# Redesigning a minibinder against PilT

The target is the bacterial twitching motility protein PilT.

Target sequence: MKLLLDTHTFLWLDGSPEQLSPVALSACEESGNQLYLSVVSAWEIQIKHQINRLQLDVPLDKMIQGQRFTNDLNILSVELHHIYMLQQLPLHHNDPFDRLLIAQAKAEHMQLVSADGRFEPYLVDVIW

Starting binder: AEEVRRKLRRFKRAVRERSPTAGRDLVRLARAIAEADLTDDQRFFAQREGENFLRMLLAQLAQ

Backbone model:
């Protein structure tokens, strides 16, 4: 399966895997699954760190390099067809990072790994 | 490097599944990290990931 991590899931996988549900952790560690982090989530992390809304124990580039080494993490770029998918999303009051992440999951036929129940109305496949 | 990644996956699985082999798998991982031809960064990444799951193991054993 192709798994798209949300921002919190990535941060927990990297530094606090006990915060993942047993189902989410098992899915992320399964060798048959392909893990993805969106550049949108990397951008969100960088912004929040620079404005002191997020503490990092190692620099973001080392977090990503480490997960590429230990968990074969793949990075998902933003493509125009992801942006166009936003036109098909219902207008709910979510932050723009979440909306684009949902669009990418739908466009790329990925399962989203997230504890956030707010994704349910978008009818995207969510693992937790 | 591939040997370390393989041992790491095995140890992590043992912790997730609460396997009685988790202690043995940790020792094998530590040996693989020490013996492998890794860059400094690769060694740091393997050790950091192993420590995350060691903390999980220790929490399980304290219950």
């Amino acid at each position: 399966m192709k798994l798209l991590l949300d921002t919190h899931t990535f941060l927990w996988l990297d530094g606090s895997p006990e915060q993942l549900s047993p189902v989410a952790l098992s899915a992320c560690e399964e060798s048959g699954n392909q893990l993805y982090l969106s550049v949108v989530s990397a951008w969100e992390i960088q912004i929040k760190h620079q404005i002191n809304r997020l503490q990092l124990d190692v620099p973001l580039d080392k977090m990503i390099q480490g997960q590429r080494f230990t968990n074969d993490l793949n990075i998902l770029s933003v493509e125009l067809h992801h942006i166009y998918m936003l036109q098909q999303l219902p207008l709910h009051h979510n932050d723009p990072f979440d909306r684009l992440l949902i669009a990418q999951a739908k466009a790329e036929h990925m399962q989203l790994v997230s504890a956030d129940g707010r994704f349910e109305p978008y009818l995207v496949d969510v693992i937790w | 490097a591939e040997e370390v990644r393989r041992k790491l996956r095995r140890f992590k699985r043992a912790v997730r599944e609460r396997s009685p082999t988790a202690g043995r798998d940790l020792v094998r991982l530590a040996r693989a990290i020490a013996e492998a031809d890794l860059t400094d960064d690769q060694r740091f990444f393997a050790q950091r990931e192993g420590e995350n799951f060691l903390r999980m193991l220790l929490a399980q054993l304290a219950q």

All structures and binding outcomes here are computed predictions rather than measurements.

## Round 1

The starting binder, our first parent, takes two replacements: arginine 16 to tryptophan and methionine 56 to lysine. Arg16, in helix 1, rests against target Leu25 and Glu29; Met56, in helix 3, covers target Pro17, Glu18 and Leu25.

Predicted affinity falls sharply, and the model cannot place the binder reliably. Either the bulkier ring or the new charge beside nonpolar residues could be responsible.

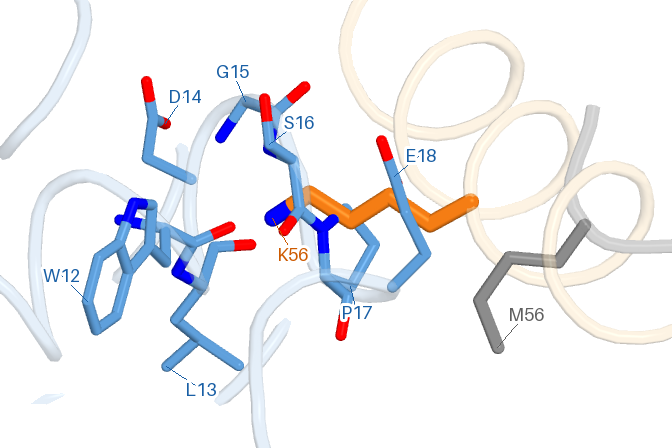
Methionine 56 to lysine, overlaid on the parent's pose near target Pro17 and Glu18, with the old side chain gray, the new one orange and target residues blue. In every panel, a dashed line is a polar contact in that particular model; a bond that most other predictions lack is treated as absent in the text.

## Round 2

The replacement is lysine 12 to arginine, in helix 1. Lys12 forms a salt bridge with target Glu29 and a hydrogen bond with target Asn71.

The variant is predicted to bind far worse, with no dependable docking. Since the charge is preserved, the site may require lysine's smaller tip.

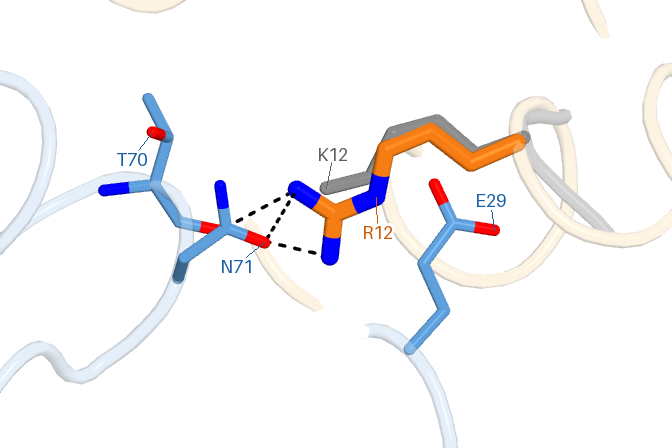
Lysine 12 to arginine beside target Glu29, Thr70 and Asn71.

## Round 3

Next is phenylalanine 53 to serine, in helix 3, where the ring lies against target Pro17 and Leu25.

By the model, binding becomes much less likely. No trustworthy complex emerges, probably because serine is too small and polar to cover this hydrophobic patch.

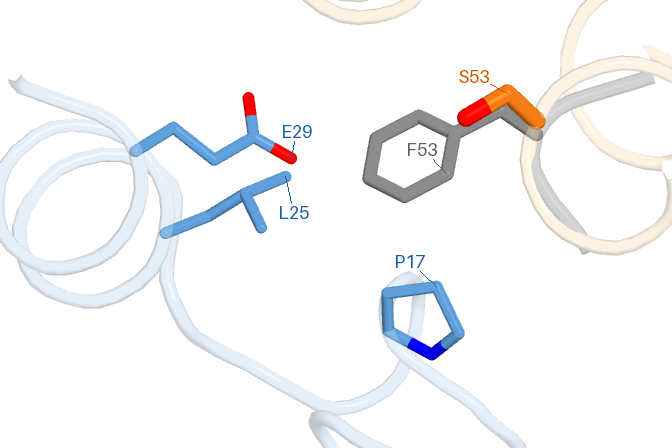
Phenylalanine 53 to serine near target Pro17, Leu25 and Glu29.

## Round 4

Glutamine 47 to glutamate alters a helix 3 residue with no consistent target contact.

Predicted binding is essentially unchanged, so the parent stays. Glutamate also keeps clear of the target, which may be why its charge is tolerated.

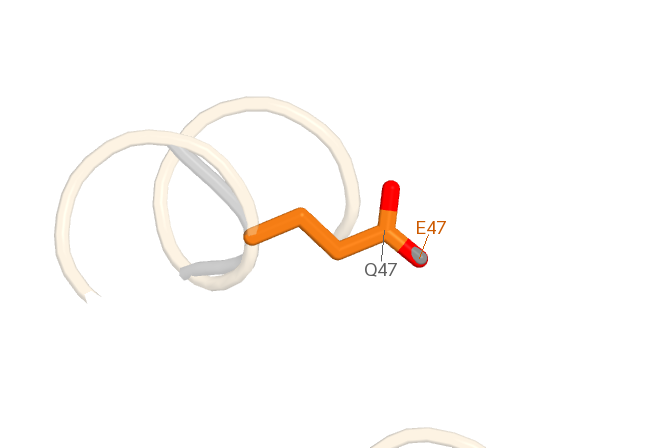
Glutamine 47 to glutamate, with no target residue close enough to draw.

## Round 5

Leucine 54 to alanine also changes a helix 3 position without a regular partner on the target.

This variant is predicted to bind better and becomes the parent. Ala54 picks up no lasting contact, so the interface does not explain the gain.

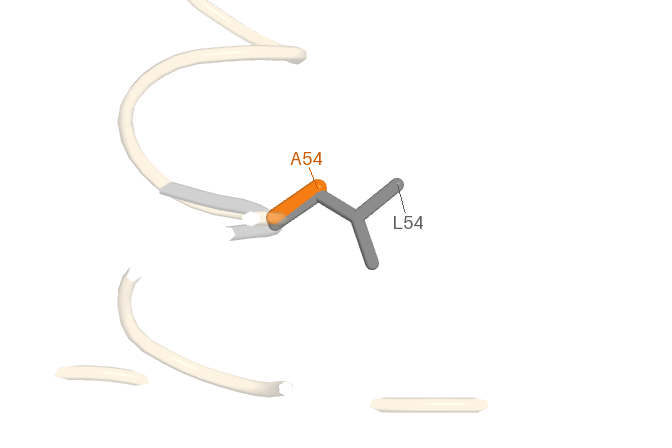
Leucine 54 to alanine, with no target residue nearby.

## Round 6

Helix 3 takes three replacements: phenylalanine 45 to arginine, arginine 48 to histidine and arginine 55 to threonine. Phe45 sits against target Lys62, Gln65, Gly66 and Phe69. Arg48 pairs with target Asp14 and Asp57 and touches Val58, while Arg55 hydrogen-bonds to the target's Gly15 backbone.

Together they are predicted to diminish binding severely, leaving the binder's position unresolved. Both packing and polar bonds may suffer, but the individual effects cannot be separated.

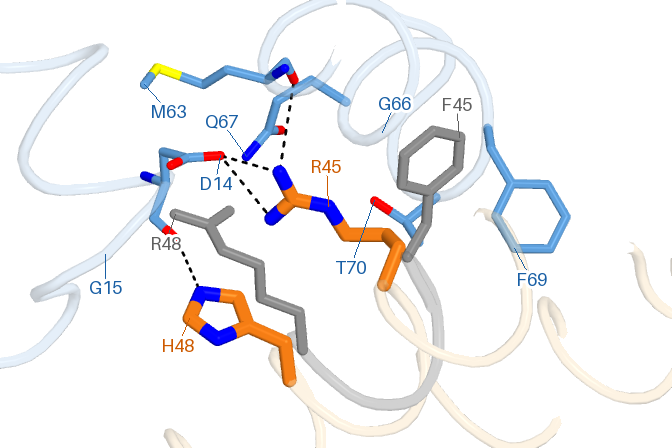
Phenylalanine 45 to arginine and arginine 48 to histidine near target Asp14, Gly66 and Phe69.

## Round 7

Alanine 46 to glycine removes a helix 3 methyl group that only grazes target Phe69 and Thr70.

Predicted affinity drops steeply. The binder shifts: its Arg48 loses bonds to target Asp57 and the Asp14 backbone, and its Met56 leaves target Leu25. Glycine's flexibility plausibly unsettles the helix carrying these contacts.

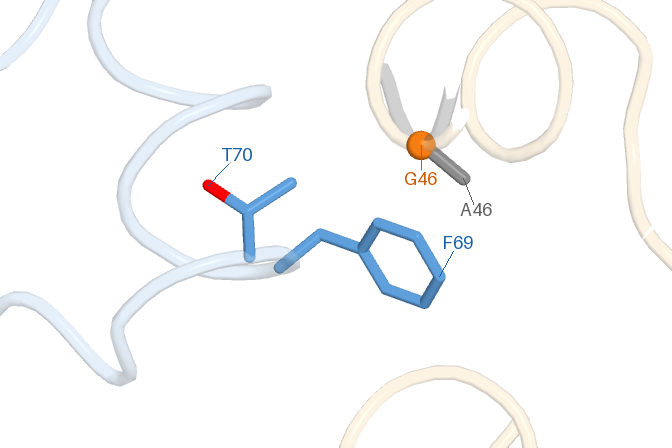
Alanine 46 to glycine beside target Phe69 and Thr70.

## Round 8

This round combines phenylalanine 44 to methionine with asparagine 52 to isoleucine, both in helix 3. Phe44 touches target Val58; Asn52 hydrogen-bonds to the target's Asp14 backbone and meets Gly15 and Pro17.

The pair is predicted to bind worse. Met44 loses its hold on the target, and Ile52, whose side chain cannot hydrogen-bond, retains only target Pro17. Either loss could matter.

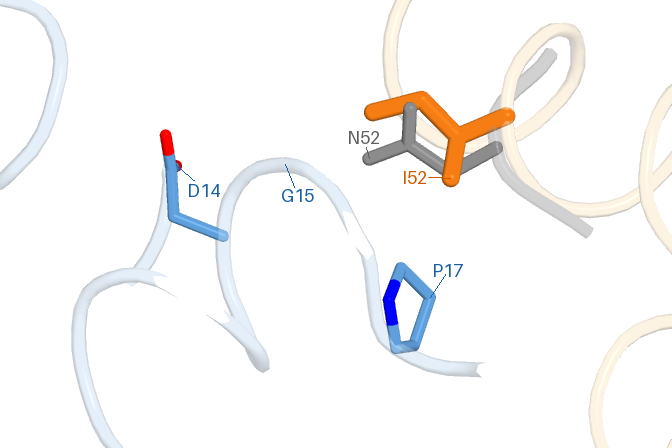
Asparagine 52 to isoleucine near target Asp14, Gly15 and Pro17.

## Round 9

Arginine 48 to histidine comes with phenylalanine 53 to alanine. Arg48 reaches target Asp14, Asp57 and Val58, and Phe53 covers target Pro17 and Leu25.

The model finds this variant far less likely to bind and gives no reliable arrangement. Histidine is shorter and mostly neutral, while alanine offers little surface, so both patches probably weaken.

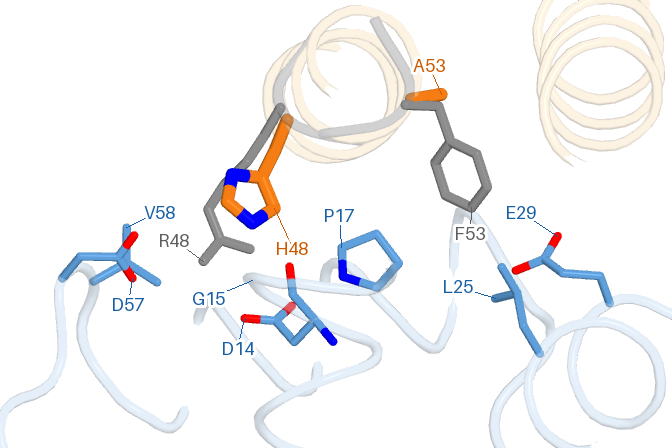
Arginine 48 to histidine and phenylalanine 53 to alanine, overlaid on the parent's pose near target Asp14, Pro17, Leu25 and Asp57.

## Round 10

The replacements are lysine 12 to histidine, glutamine 42 to leucine and arginine 48 to lysine. Lys12 engages target Glu29 and Asn71, Gln42 in helix 3 touches target Phe69, and Arg48 bridges target Asp14 and Asp57.

Predicted binding is much worse, and the docking is uncertain. Round 2 makes the loss of Lys12 a suspect, though nothing here isolates it.

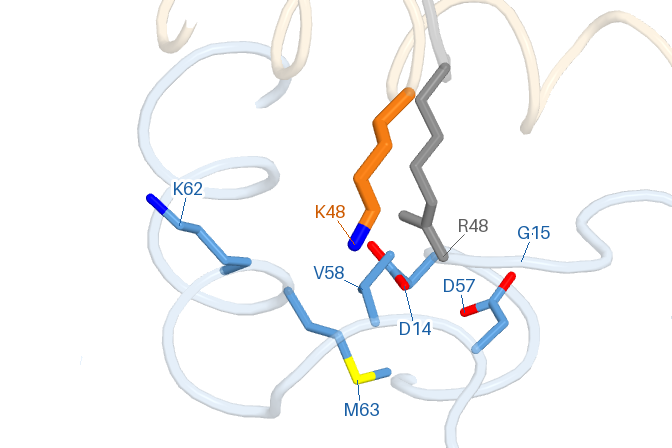
Arginine 48 to lysine, overlaid on the parent's pose near target Asp14, Asp57 and Val58.

## Round 11

Phenylalanine 45 to asparagine changes only the ring lying across target Lys62, Gln65, Gly66 and Phe69.

Predicted affinity falls a long way. Asn45 reaches just target Gly66, and binder Arg48 loses its hydrogen bond to the target's Asp14 backbone. A glycine leaves room on a helix surface, which a broad ring likely fills better than a small amide.

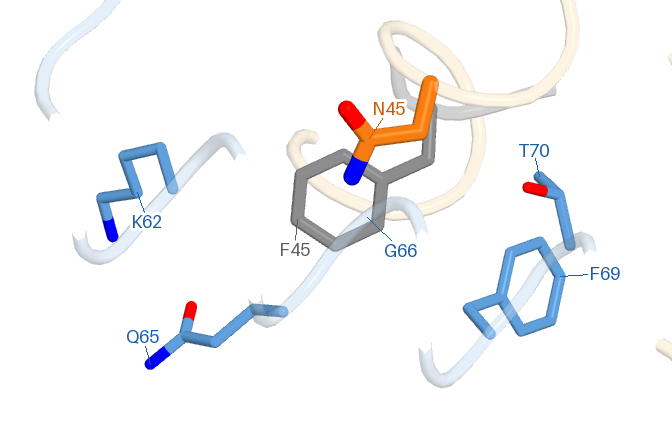
Phenylalanine 45 to asparagine facing target Lys62, Gln65, Gly66 and Phe69.

## Round 12

Phenylalanine 45 to aspartate replaces the same ring over target Gly66 and its neighbors.

This is predicted to diminish binding greatly, and the model settles on no clear placement. Aspartate probably sacrifices the packing while adding a charge that is costly to bury.

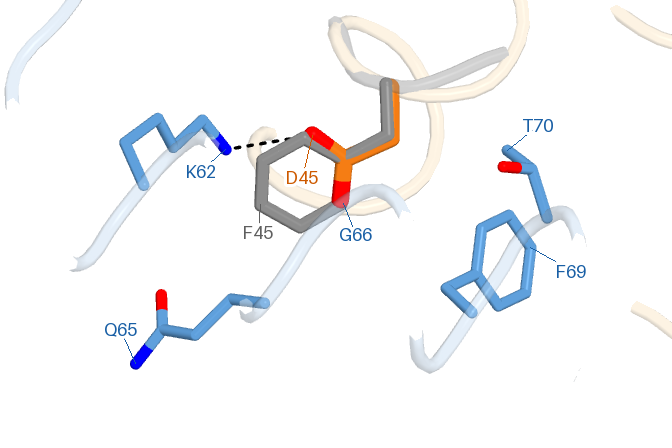
Phenylalanine 45 to aspartate facing target Lys62, Gly66 and Phe69.

## Round 13

Arginine 16 to isoleucine revisits the helix 1 residue resting on target Leu25 and Glu29.

Predicted affinity rises, making this the new parent. Ile16 keeps both contacts and adds target Ser26. Arginine had no steady salt bridge here, so a compact nonpolar side chain may simply fit this surface better.

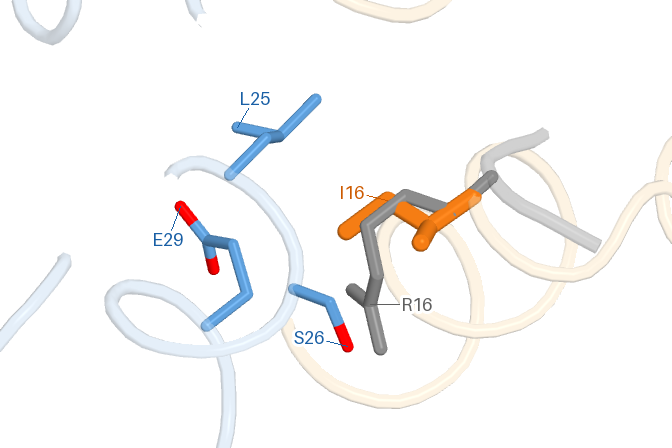
Arginine 16 to isoleucine against target Leu25, Ser26 and Glu29.

## Round 14

The replacement is glutamate 49 to leucine, in helix 3. Glu49 touches target Thr70 and hydrogen-bonds to Asn71, while lying near the like charge of target Glu29.

The variant is predicted to bind far worse. Leu49 keeps target Thr70 but loses the hydrogen bond, and binder Phe45 slips off target Gln65 and Phe69, despite some new contacts elsewhere. The polar bond apparently outweighs any repulsion.

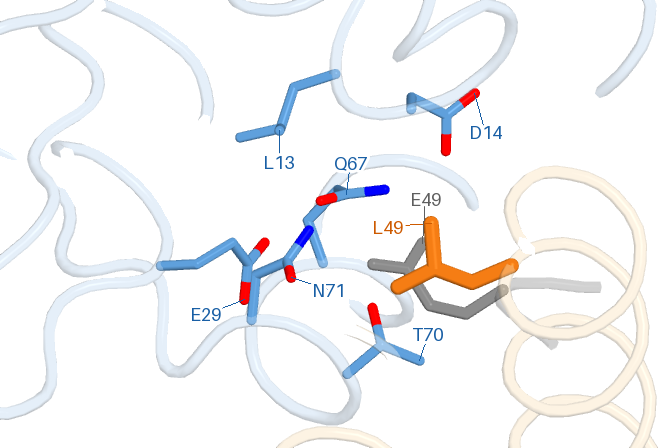
Glutamate 49 to leucine near target Glu29, Gln67, Thr70 and Asn71.

## Round 15

Helix 1 receives arginine 5 to lysine, arginine 13 to lysine and isoleucine 16 to methionine. Arg5 contacts target Phe69 and pairs with Asp72, Arg13 brushes target Ser31, and Ile16 meets target Leu25, Ser26 and Glu29.

Predicted affinity holds about level, and the parent is retained. Contacts with target Asp72 and Ser26 disappear, while binder Ala1 gains target Phe69 and binder Asn52 gains target Gly15, perhaps compensating.

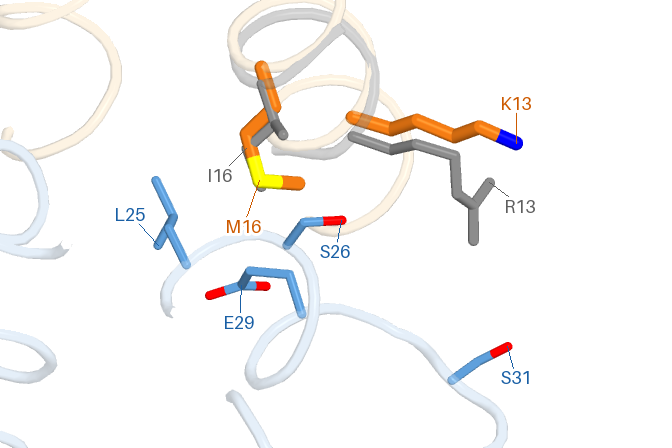
Isoleucine 16 to methionine and arginine 13 to lysine near target Leu25, Ser26, Glu29 and Ser31.

## Round 16

Arginine 9 to lysine accompanies phenylalanine 53 to tyrosine. Arg9, in helix 1, only skims target Ser31; Phe53 now contacts target Pro17, Leu25 and Glu29.

Binding is far less likely, by the model, and no convincing complex forms. The added hydroxyl might be hard to accommodate in this parent, but either replacement could contribute.

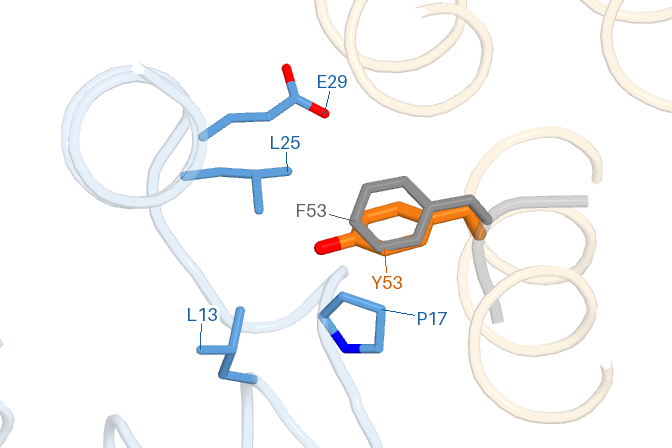
Phenylalanine 53 to tyrosine near target Leu13, Pro17, Leu25 and Glu29.

## Round 17

Arginine 9 to lysine and phenylalanine 53 to tyrosine return, joined by leucine 29 to phenylalanine. The binder's Leu29, in helix 2, has no persistent target contact.

The trio is predicted to boost binding and becomes the parent. Lys9 forms a salt bridge and a backbone hydrogen bond with target Glu29 and touches Ser31, while Tyr53 keeps only target Pro17. Binder Phe29 is the sole difference from round 16, so it accounts for the reversal in this combination. It stays off the target and may act through the binder's internal packing.

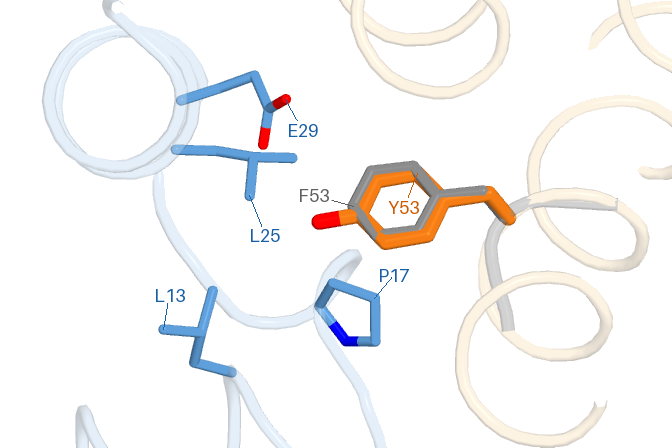
Phenylalanine 53 to tyrosine in this variant, with target Leu13, Pro17, Leu25 and Glu29.

## Round 18

Valine 27 to alanine, in helix 2, is paired with leucine 58 to arginine, in helix 3. Neither old residue regularly meets the target.

Predicted affinity rises, and both replacements carry forward. Neither new residue engages the target, and the binder's Asn52 and Met56 even lose target Gly15 and Leu25, respectively. The contacts leave this gain unexplained.

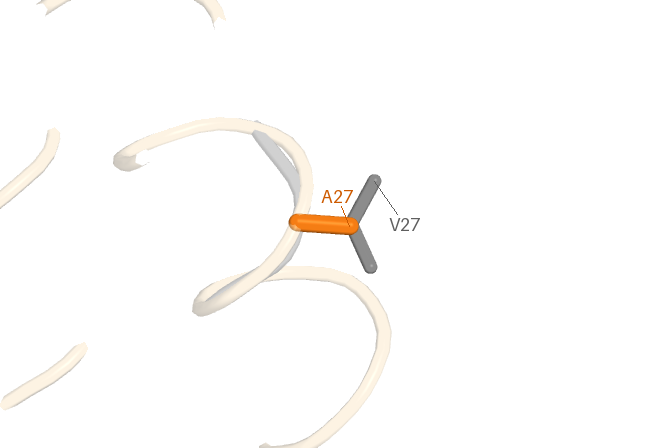
Valine 27 to alanine, with no target residue within drawing range.

## Round 19

The replacements are arginine 48 to lysine and tyrosine 53 to phenylalanine. Arg48 now pairs with target Asp14 and touches Val58; Tyr53 rests on target Pro17.

Predicted binding is about the same, so the parent stands. Lys48 preserves those contacts and adds a hydrogen bond to the target's Asp14 backbone, while Phe53 regains target Leu25 and Glu29. Keeping a long positive side chain and an aromatic ring seems sufficient in this background.

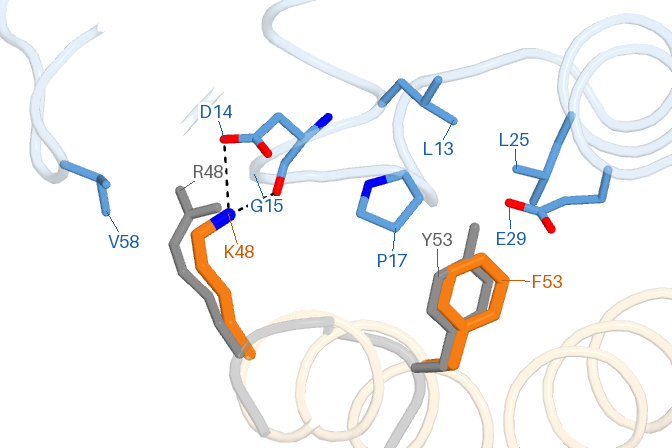
Arginine 48 to lysine and tyrosine 53 to phenylalanine near target Asp14, Pro17, Leu25 and Val58.

## What PilT wants from a binder

The best design comes from round 18 and is predicted to bind far better than the start, with a confidently modelled interface. It carries Lys9, Ile16, Ala27, Phe29, Tyr53, Ala54 and Arg58.

Final binder: AEEVRRKLKRFKRAVIERSPTAGRDLARFARAIAEADLTDDQRFFAQREGENYARMLRAQLAQ

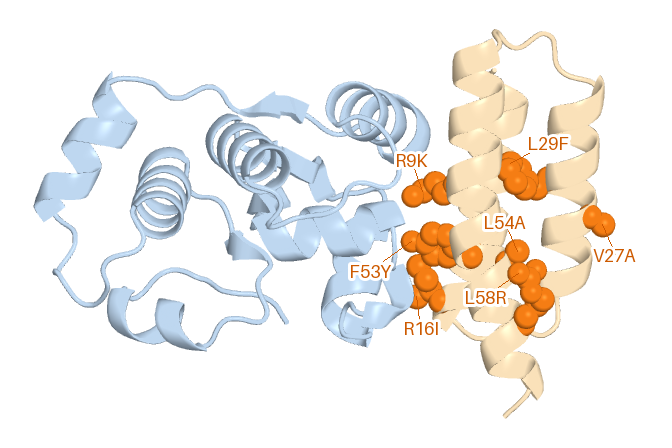
The final complex, with the target pale blue, the binder pale orange and side chains that differ from the start as orange spheres.

The predictions favor an interface built from binder helices 1 and 3. Its packing calls for phenylalanine at 45 over target Gly66 and Phe69, an aromatic ring at 53 against target Pro17, and a moderately sized nonpolar residue at 16 against target Leu25.

Among polar contacts, they favor lysine at 12 for target Glu29 and Asn71, glutamate at 49 for target Gln67 and Asn71, and a long positive side chain at 48 for target Asp14. Binder Lys9, Phe44 and Asn52 look useful too, though the evidence comes from combined replacements.

Binder positions away from the interface also count: Ala54 raises predicted affinity, and the Lys9 and Tyr53 pair is favored only alongside Phe29. The predictions argue against small polar residues at 45 or 53, glycine at 46, leucine at 49 and even the seemingly mild arginine at 12.